# Nanobody replacements against a phage head-tail adapter protein

The target is a phage head-tail adapter protein.

Target sequence: MAGITLAQAQAQLDAYLAAEIAVLANQSYEISGRKFTRADLASIQLGIETWSNRVSLLSTRSQGRGRARTVVLGG

Starting nanobody, numbered sequentially along the chain: QVQLQESGGGTVQPGGSLKLSCSAAPETSLSIKIMGWFRQAPGQEREFVAGIRWRDGSTYYADSVKGRFTISRDNAMNAVYLQMNSVKAEDTAVYYCAAQVTPKELDRESNYVYWGQGTQVTVSS

A model of the two together, with the target as the first chain:
């Protein structure tokens, strides 16, 4: 999975969390051009788990610096 | 999207008490499964202090704080607290509130994917 940064993984996790909040309020939410509705709640929750695990893994790889990965992109 | 805000830090004498608070925005409380407190002293790695499962209120403590610190929650306010009693010089640190959105071990730092900015606690005579 080359090229995924902590910042990118965090952004995906944030999007799936926002999607969960939206669909539980009976709204829709779009992530990367895909629309999610309440019917997709299980898929959203799988996405939360997937991206939470990726954030955790990437944070572990950067643990020698602690929190550097959250702002590692030069700009 | 999950935003955590710590408060309550300050200076306290050895043997004294201090209460820390951490709150999350109301709409994000549905996503939080575990809240925890970590601390980091200068030159040290960040270490687990206490954690609480959001759903059932079960708690877990680092050995170094058992019997002295109590973690609790307020579901109505989407907040957790750390009551620090009988504080010692070694409790001096920046204290961080953190959250898990997929529940795993309470004492593993990497399982916490959202972090507050931290609040300073200084224990000095």
């Amino acid at each position: 999975m080359a090229g995924i940064t902590l910042a990118q993984a965090q952004a995906q996790l944030d999007a799936y969390l926002a999607a969960e909040i939206a669909v539980l309020a009976n709204q829709s939410y779009e992530i990367s051009g895909r629309k999610f509705t309440r019917a997709d709640l299980a898929s959203i929750q799988l996405g939360i788990e997937t991206w939470s695990n990726r954030v955790s893994l990437l944070s572990t790889r950067s643990q020698g610096r602690g929190r550097a990965r959250t702002v590692v992109l030069g700009g | 999207q999950v935003q955590l805000q710590e408060s309550g830090g300050g200076t306290v004498q050895p043997g004294g008490s201090l209460k820390l608070s951490c709150s999350a925005a109301p709409e994000t409380s549905l996503s939080i499964k575990i809240m925890g407190w970590f601390r980091q002293a200068p030159g040290q790695e960040r270490e687990f202090v206490a954690g609480i499962r959001w759903r059932d209120g079960s708690t877990y403590y680092a050995d170094s704080v058992k019997g002295r610190f109590t973690i609790s929650r307020d579901n109505a306010m989407n907040a957790v607290y750390l009551q620090m009693n009988s504080v010692k010089a070694e409790d001096t640190a920046v204290y961080y509130c953190a959250a898990q959105v997929t529940p795993k071990e309470l004492d593993r730092e990497s399982n916490y994917v959202y972090w507050g900015q931290g609040t300073q606690v200084t224990v000095s005579s």

All structures and binding effects here are computed estimates that only experiments could confirm.

## CDR1 and CDR3 against the target helices

What does Ser31Gln + Val101Leu do to the starting nanobody?

Computed binding goes down sharply. In the starting binder, Ser31 of CDR1 grazes target Leu17, Glu20 and Ile21, while Val101 of CDR3 rests against target Leu13 and Leu17. Larger side chains may crowd this helix, but the candidate cannot be placed reliably, so its contacts are unknown.

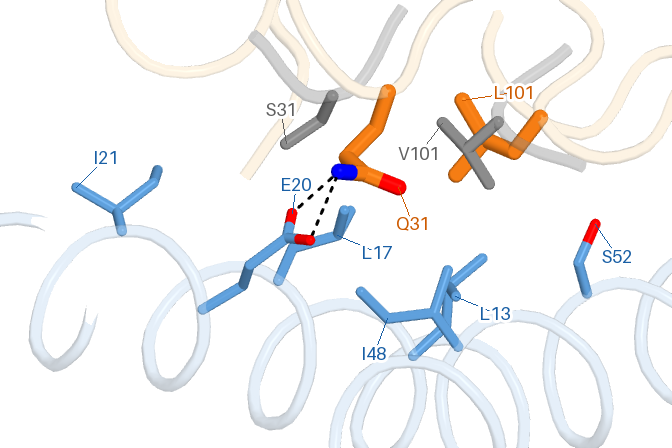
Ser31Gln + Val101Leu, with old side chains in gray, new ones in orange, and target residues including Leu13, Leu17, Glu20 and Ile21 in blue. These views use one predicted model apiece and draw its polar contacts as dashes; the text follows the consensus of the predictions, so the two can differ.

How does Ser110Leu + Val113Leu fare in CDR3?

It ranks worse than the start. Binder Ser110 makes a backbone hydrogen bond to target Ser56, and Val113 sits against target Leu13 and Val55. Two leucines may be too bulky for that close approach, though there is no dependable model to show it.

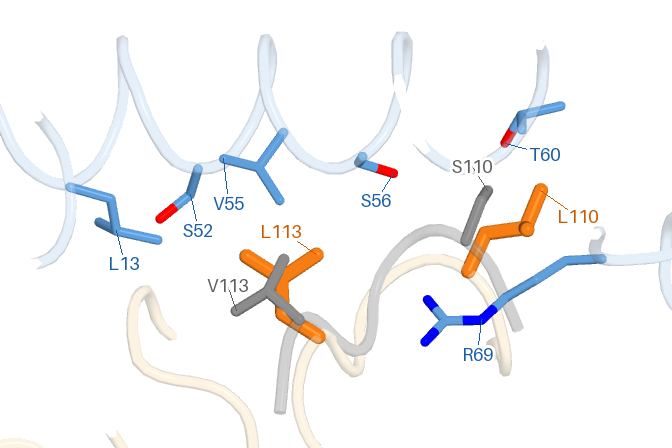
Ser110Leu + Val113Leu beside target Leu13, Val55, Ser56 and Thr60.

What about Ser110Leu + Val113Ile?

The predicted loss is large, and the binding arrangement is again uncertain. Isoleucine preserves the branching of the valine that meets target Leu13 and Val55, yet does not rescue the pair. The shared Ser110Leu is a suspect, but neither candidate isolates it.

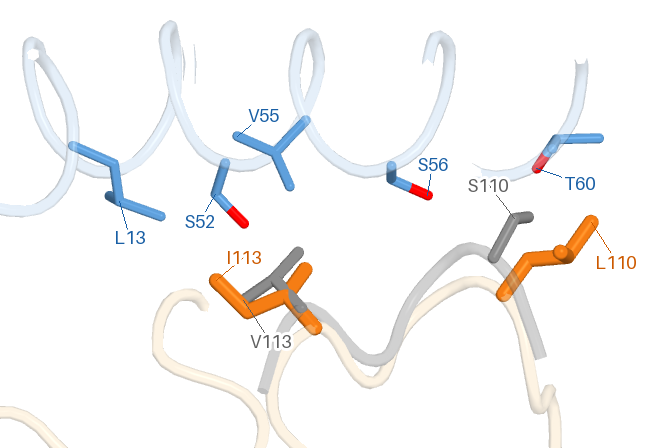
Ser110Leu + Val113Ile near target Leu13, Ser52, Val55 and Ser56.

What happens with Ser31Val alone?

Predicted binding is essentially unchanged, so the start remains the running best. Valine settles against target Leu17, Glu20 and Ile21, which serine only skims. As the binder shifts, its Val101 reaches target Ile48 while its Tyr114 loses packing against target Asp14, so the gains and losses may cancel.

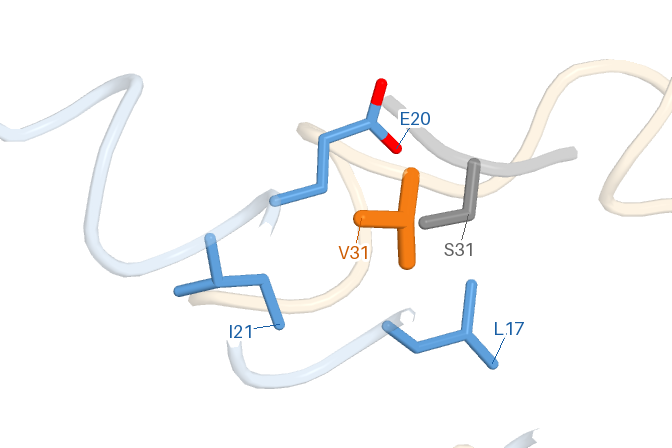
Ser31Val with target Leu17, Glu20 and Ile21.

How does Glu27Trp in CDR1 affect the prediction?

Computed binding goes up, and this candidate becomes the running best. Both side chains only brush target Ile21, so direct contact does not explain the gain. The binder does reposition, with its Ser31 now hydrogen bonding to target Glu20 and its Ser110 to target Thr60. Removing a negative charge near an acidic helix might also help.

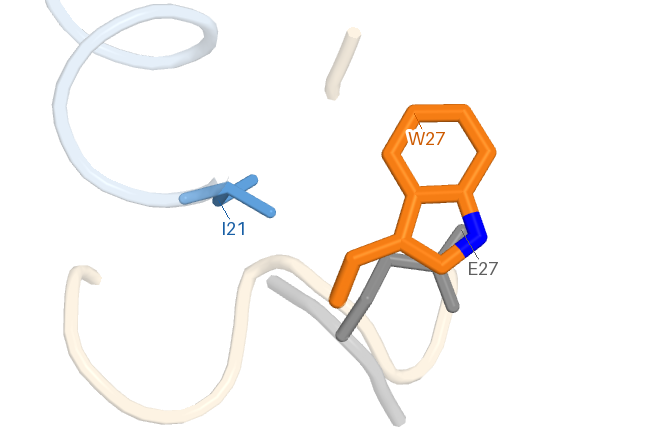
Glu27Trp next to target Ile21.

With Trp27 carried forward, what does Leu30Lys + Ser31Ile do?

Predicted binding is reduced. Binder Leu30 lies against target Leu24, whereas lysine finds no lasting partner in the shifted complex. Ile31 trades serine's hydrogen bond to target Glu20 for nonpolar contact with target Leu17 and Ile21. Either lost interaction could contribute.

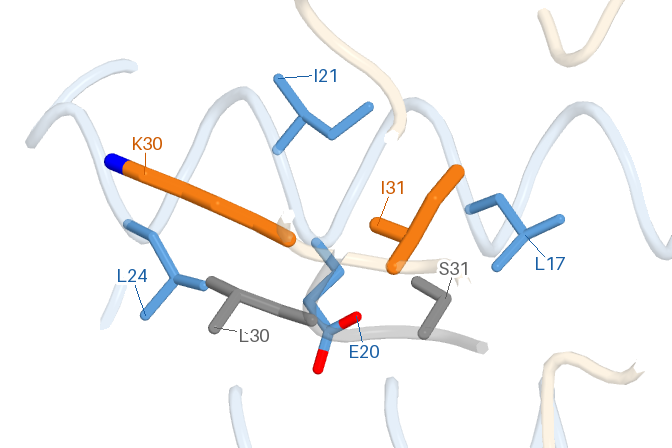
Leu30Lys + Ser31Ile facing target Leu17, Glu20, Ile21 and Leu24.

Where does Ser31Tyr + Thr102Tyr rank?

It is inferior to the running best by the score. Binder Tyr31 covers target Leu17 and Ile21 but gives up the bond to Glu20. Binder Tyr102 leans on target Glu49 and hydrogen bonds to it, where threonine hardly reaches. The binder moves and adds packing elsewhere, but its Ser110 loses the bond to target Thr60. Accommodating both rings may cost more than their contacts return.

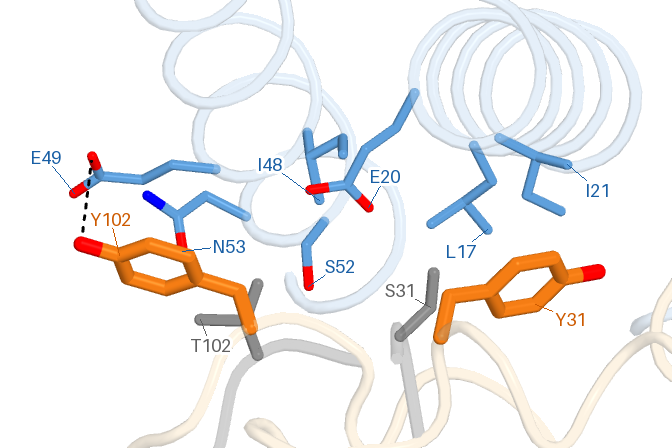
Ser31Tyr + Thr102Tyr among target Leu17, Glu20, Ile21 and Glu49.

## Along the CDR3 loop

What follows from Asn111Tyr + Tyr112Arg?

A large predicted loss follows, with no trustworthy placement of the binder. Its original Asn111 only skims target Ser56, and Tyr112 has no consistent target partner, so the contacts offer little explanation. These residues may instead support the shape of the loop.

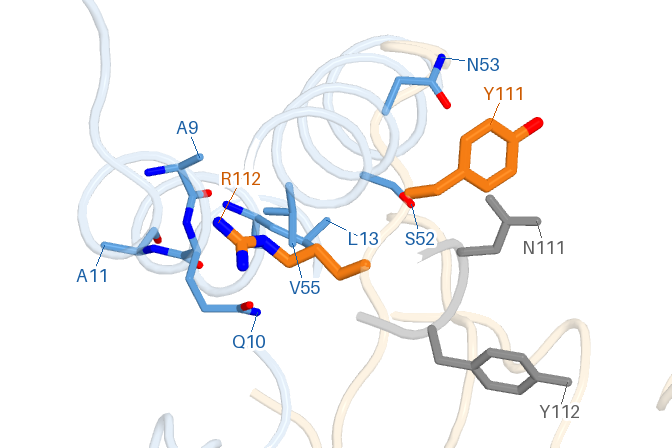
Asn111Tyr + Tyr112Arg laid onto the earlier design's pose, near target Gln10, Leu13, Ser52 and Val55.

How does Val101Ile + Tyr114Arg compare with the running best?

It ranks far worse. Binder Val101 nestles among target Leu13, Leu17 and Ile48, while Tyr114 lies across target Leu13, Asp14 and Leu17 and hydrogen bonds to the aspartate. Arginine could in principle pair with that acid, but it substitutes a flexible, charged chain for a ring covering two leucines. Without a reliable structure, this remains a possible cause, as does crowding by isoleucine.

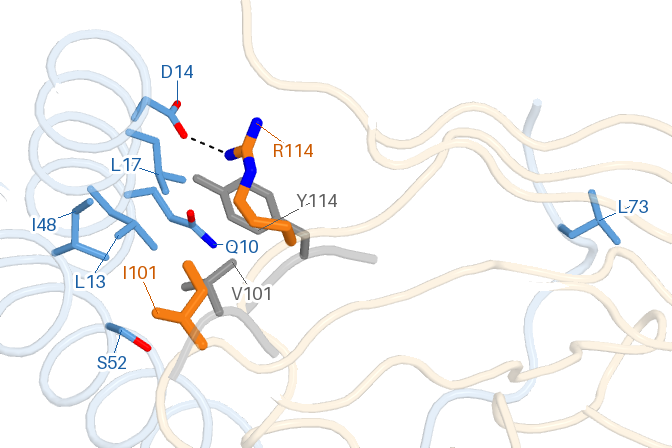
Val101Ile + Tyr114Arg with target Leu13, Asp14, Leu17 and Ile48.

What does Ser110Leu + Val113Leu do now that Trp27 is present?

Computed binding goes down. Binder Leu110 loses serine's hydrogen bonds to target Ser56 and Thr60. Binder Leu113 keeps target Val55 and adds Ser52, but loses valine's contact with Leu13 and backbone bond to Gln10. The displaced binder gains contacts from its Thr28 to target Leu24 and its Thr102 to target Ser52, apparently too little to compensate.

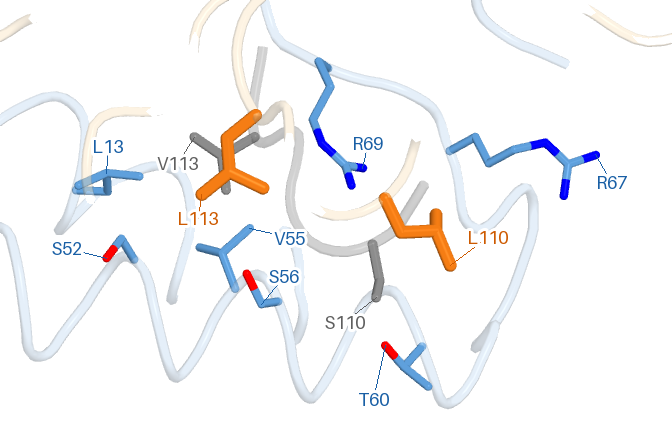
Ser110Leu + Val113Leu alongside target Leu13, Ser52, Val55, Ser56 and Thr60.

What is the effect of Thr102Trp + Asn111Ser?

Predicted binding is improved, and both replacements join Trp27 in the running best. Binder Trp102 presses against target Glu49, which threonine only grazes, while position 111 stays in marginal contact with target Ser56. The binder shifts and loses hydrogen bonds to target Glu20, Asn53 and Thr60. The broad ring may outweigh those losses, or serine may suit the loop better; the pair shares the credit.

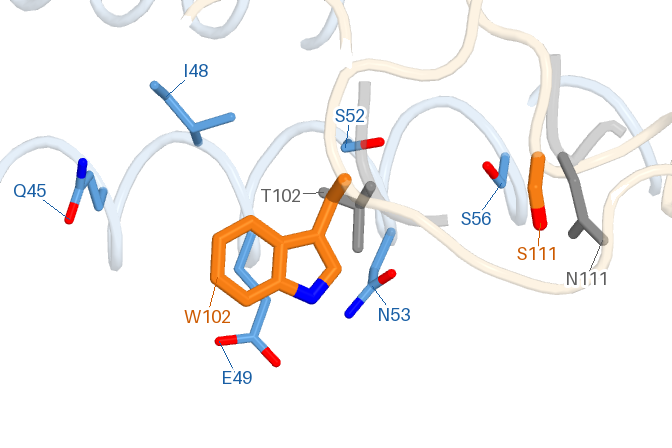
Thr102Trp + Asn111Ser near target Gln45, Glu49, Asn53 and Ser56.

## The CDR1 patch and the CDR3 contacts

How does the running best respond to Leu30Ser + Ser31Asp?

Its computed binding falls steeply, and no dependable arrangement emerges. Serine removes the nonpolar side chain that meets target Leu24, and aspartate brings a negative charge to a position near target Leu17, Glu20 and Ile21. Lost hydrophobic contact and charge repulsion are both plausible.

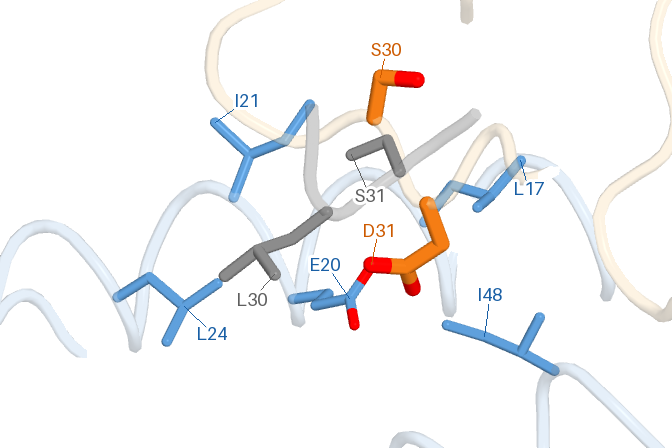
Leu30Ser + Ser31Asp overlaid on the earlier design's pose, with target Leu17, Glu20, Ile21 and Leu24.

What comes of Trp102Gln + Lys104Arg?

The candidate ranks worse. In a shifted complex, binder Gln102 still contacts target Glu49, and Arg104 hydrogen bonds to target Asn53, which lysine scarcely reaches. An exposed hydrogen bond competes with water, so it may not repay the loss of tryptophan's broad surface.

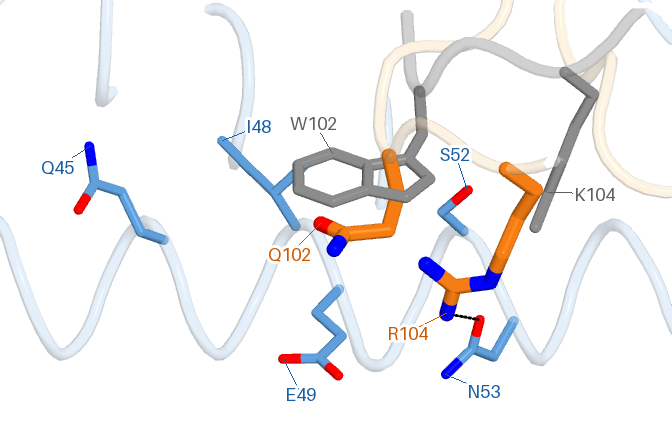
Trp102Gln + Lys104Arg beside target Gln45, Glu49 and Asn53.

How does Ser110Leu + Tyr114Trp turn out?

Predicted binding is greatly reduced, and the new contacts cannot be established. In the running best, Ser110 bonds through the backbone to target Ser56, while Tyr114 hydrogen bonds to target Gln10 and Asp14 and covers Leu13 and Leu17. Tryptophan is larger and lacks tyrosine's hydroxyl, which may matter, but Ser110Leu also appears in earlier losses.

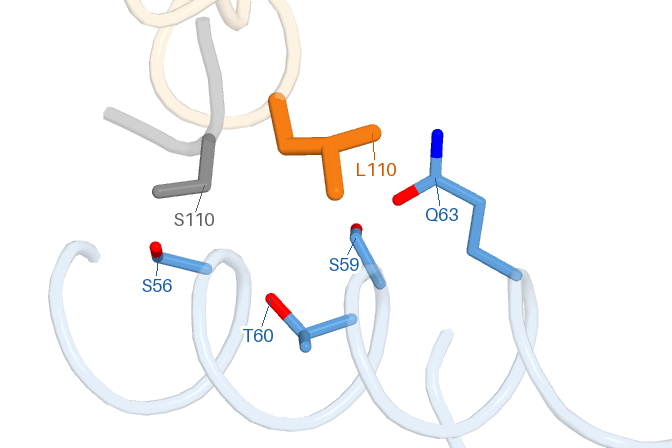
Ser110Leu with target Ser56, Ser59, Thr60 and Gln63.

What does Trp102Phe + Ser110Gly change?

It brings a large predicted loss that the contacts do not explain. Binder Phe102 still meets target Glu49, Gly110 keeps the backbone bond to target Ser56, and Ser31 even regains its bond to target Glu20. A smaller ring or a loop loosened by glycine could be responsible.

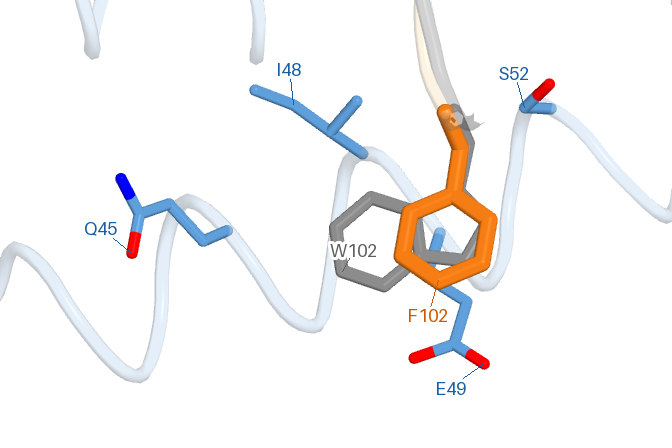
Trp102Phe among target Gln45, Ile48, Glu49 and Ser52.

How does Ser31Val fare on the current running best?

It ranks about the same and is not kept. Valine turns serine's glancing contact into packing against target Leu17 and Ile21, and binder Trp27 also closes onto that isoleucine. As before, more contact here brings no clear predicted gain.

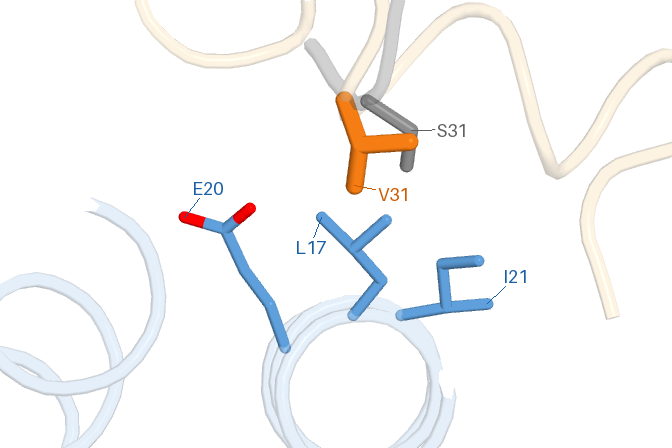
Ser31Val facing target Leu17, Glu20 and Ile21.

And how does Leu30Ile + Ser31Val fare?

This candidate is superior by the score and becomes the running best. Binder Val31 again meets target Leu17 and Ile21, and Trp27 again settles on target Ile21. Binder Ile30 only brushes target Glu20, Ile21 and Leu24, giving up leucine's firmer contact with Leu24. Since Ser31Val alone is neutral, Leu30Ile makes the difference, by itself or together with valine, although its contacts do not reveal why.

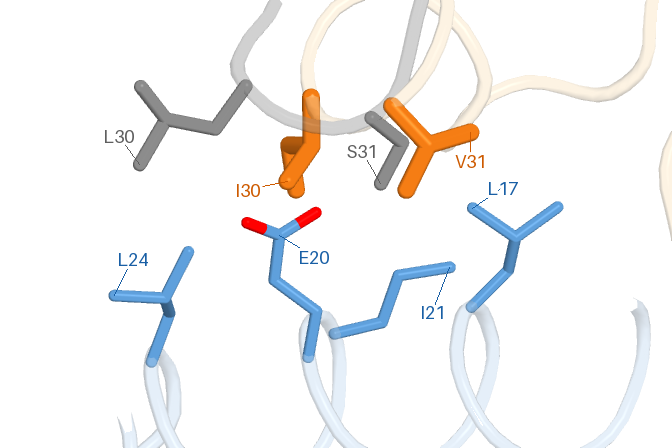
Leu30Ile + Ser31Val alongside target Leu17, Glu20, Ile21 and Leu24.

With Ile30 and Val31 carried forward, what does Ser111Trp + Val113Gly do?

Computed binding drops a long way, leaving the binder's placement uncertain. Glycine deletes the side chain that fits against target Leu13, Val55 and Ser56, while tryptophan adds bulk where serine just reaches target Ser56. A cavity, crowding or an altered loop could each contribute.

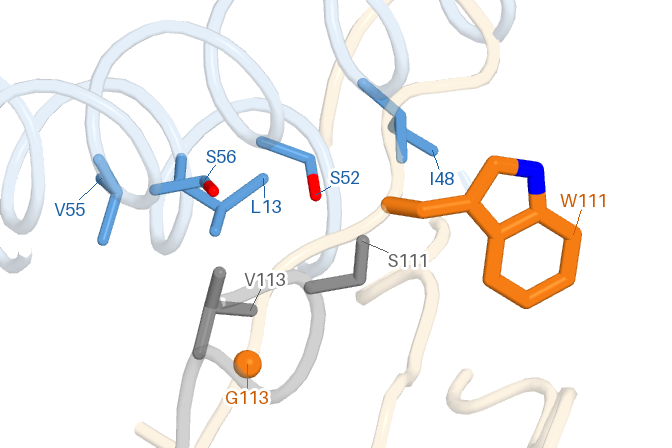
Ser111Trp + Val113Gly superimposed on the earlier design's pose, near target Leu13, Val55 and Ser56.

Where does Ile30Asp + Tyr114Phe rank?

It ranks far worse. Binder Phe114 still covers target Leu13 and Leu17 but, lacking a hydroxyl, loses the hydrogen bonds to target Gln10 and Asp14. Binder Asp30 contacts target Leu24 more closely than isoleucine does, yet the binder shifts, loosening its Trp27 from target Ile21 and its Val31 from target Leu17. Both the missing hydroxyl and the added charge are plausible causes.

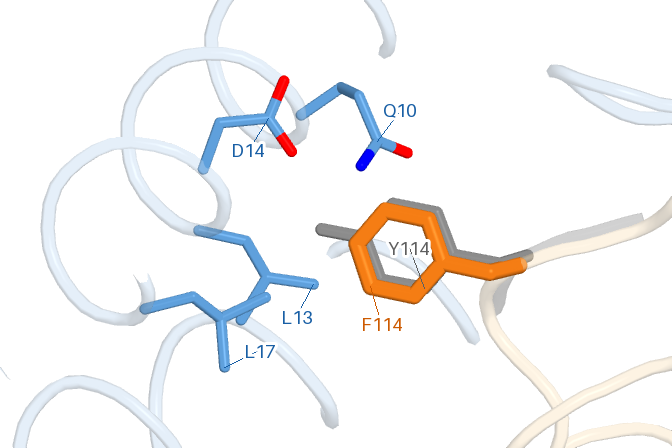
Tyr114Phe with target Gln10, Leu13, Asp14 and Leu17.

## The whole interface

The best design overall carries Glu27Trp + Leu30Ile + Ser31Val + Thr102Trp + Asn111Ser. It ranks far better than the start, and its interface is predicted with moderate confidence.

Its sequence: QVQLQESGGGTVQPGGSLKLSCSAAPWTSIVIKIMGWFRQAPGQEREFVAGIRWRDGSTYYADSVKGRFTISRDNAMNAVYLQMNSVKAEDTAVYYCAAQVWPKELDRESSYVYWGQGTQVTVSS

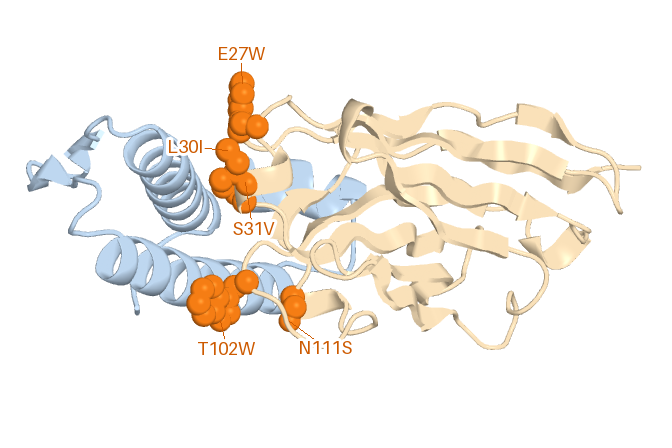
The whole final complex, with the target in pale blue, the binder in pale orange and side chains that differ from the start as orange spheres.

The predictions favor a binder that covers the target's nonpolar stripe of Leu13, Leu17 and Ile21, together with nearby Val55. In CDR3, that means compact valines at 101 and 113 and a tyrosine at 114, whose ring covers the target leucines while it hydrogen bonds to target Gln10 and Asp14. Serine is favored at binder position 110, with its backbone bond to target Ser56. So is tryptophan at 102, against target Gln45 and Glu49, accompanied by a small serine at binder position 111.

In CDR1, the predictions favor hydrophobic side chains: Trp27 against target Ile21, and Ile30 paired with Val31, which meets target Leu17 and Ile21.

They disfavor charges at binder positions 30 and 31, leucine or glycine at 110, larger side chains at 101, a size change at 113, bulky rings at 111 and replacement of Tyr114. These warnings all come from paired replacements, so each is tentative for a single position. Added contacts or hydrogen bonds alone do not ensure a predicted gain against this target.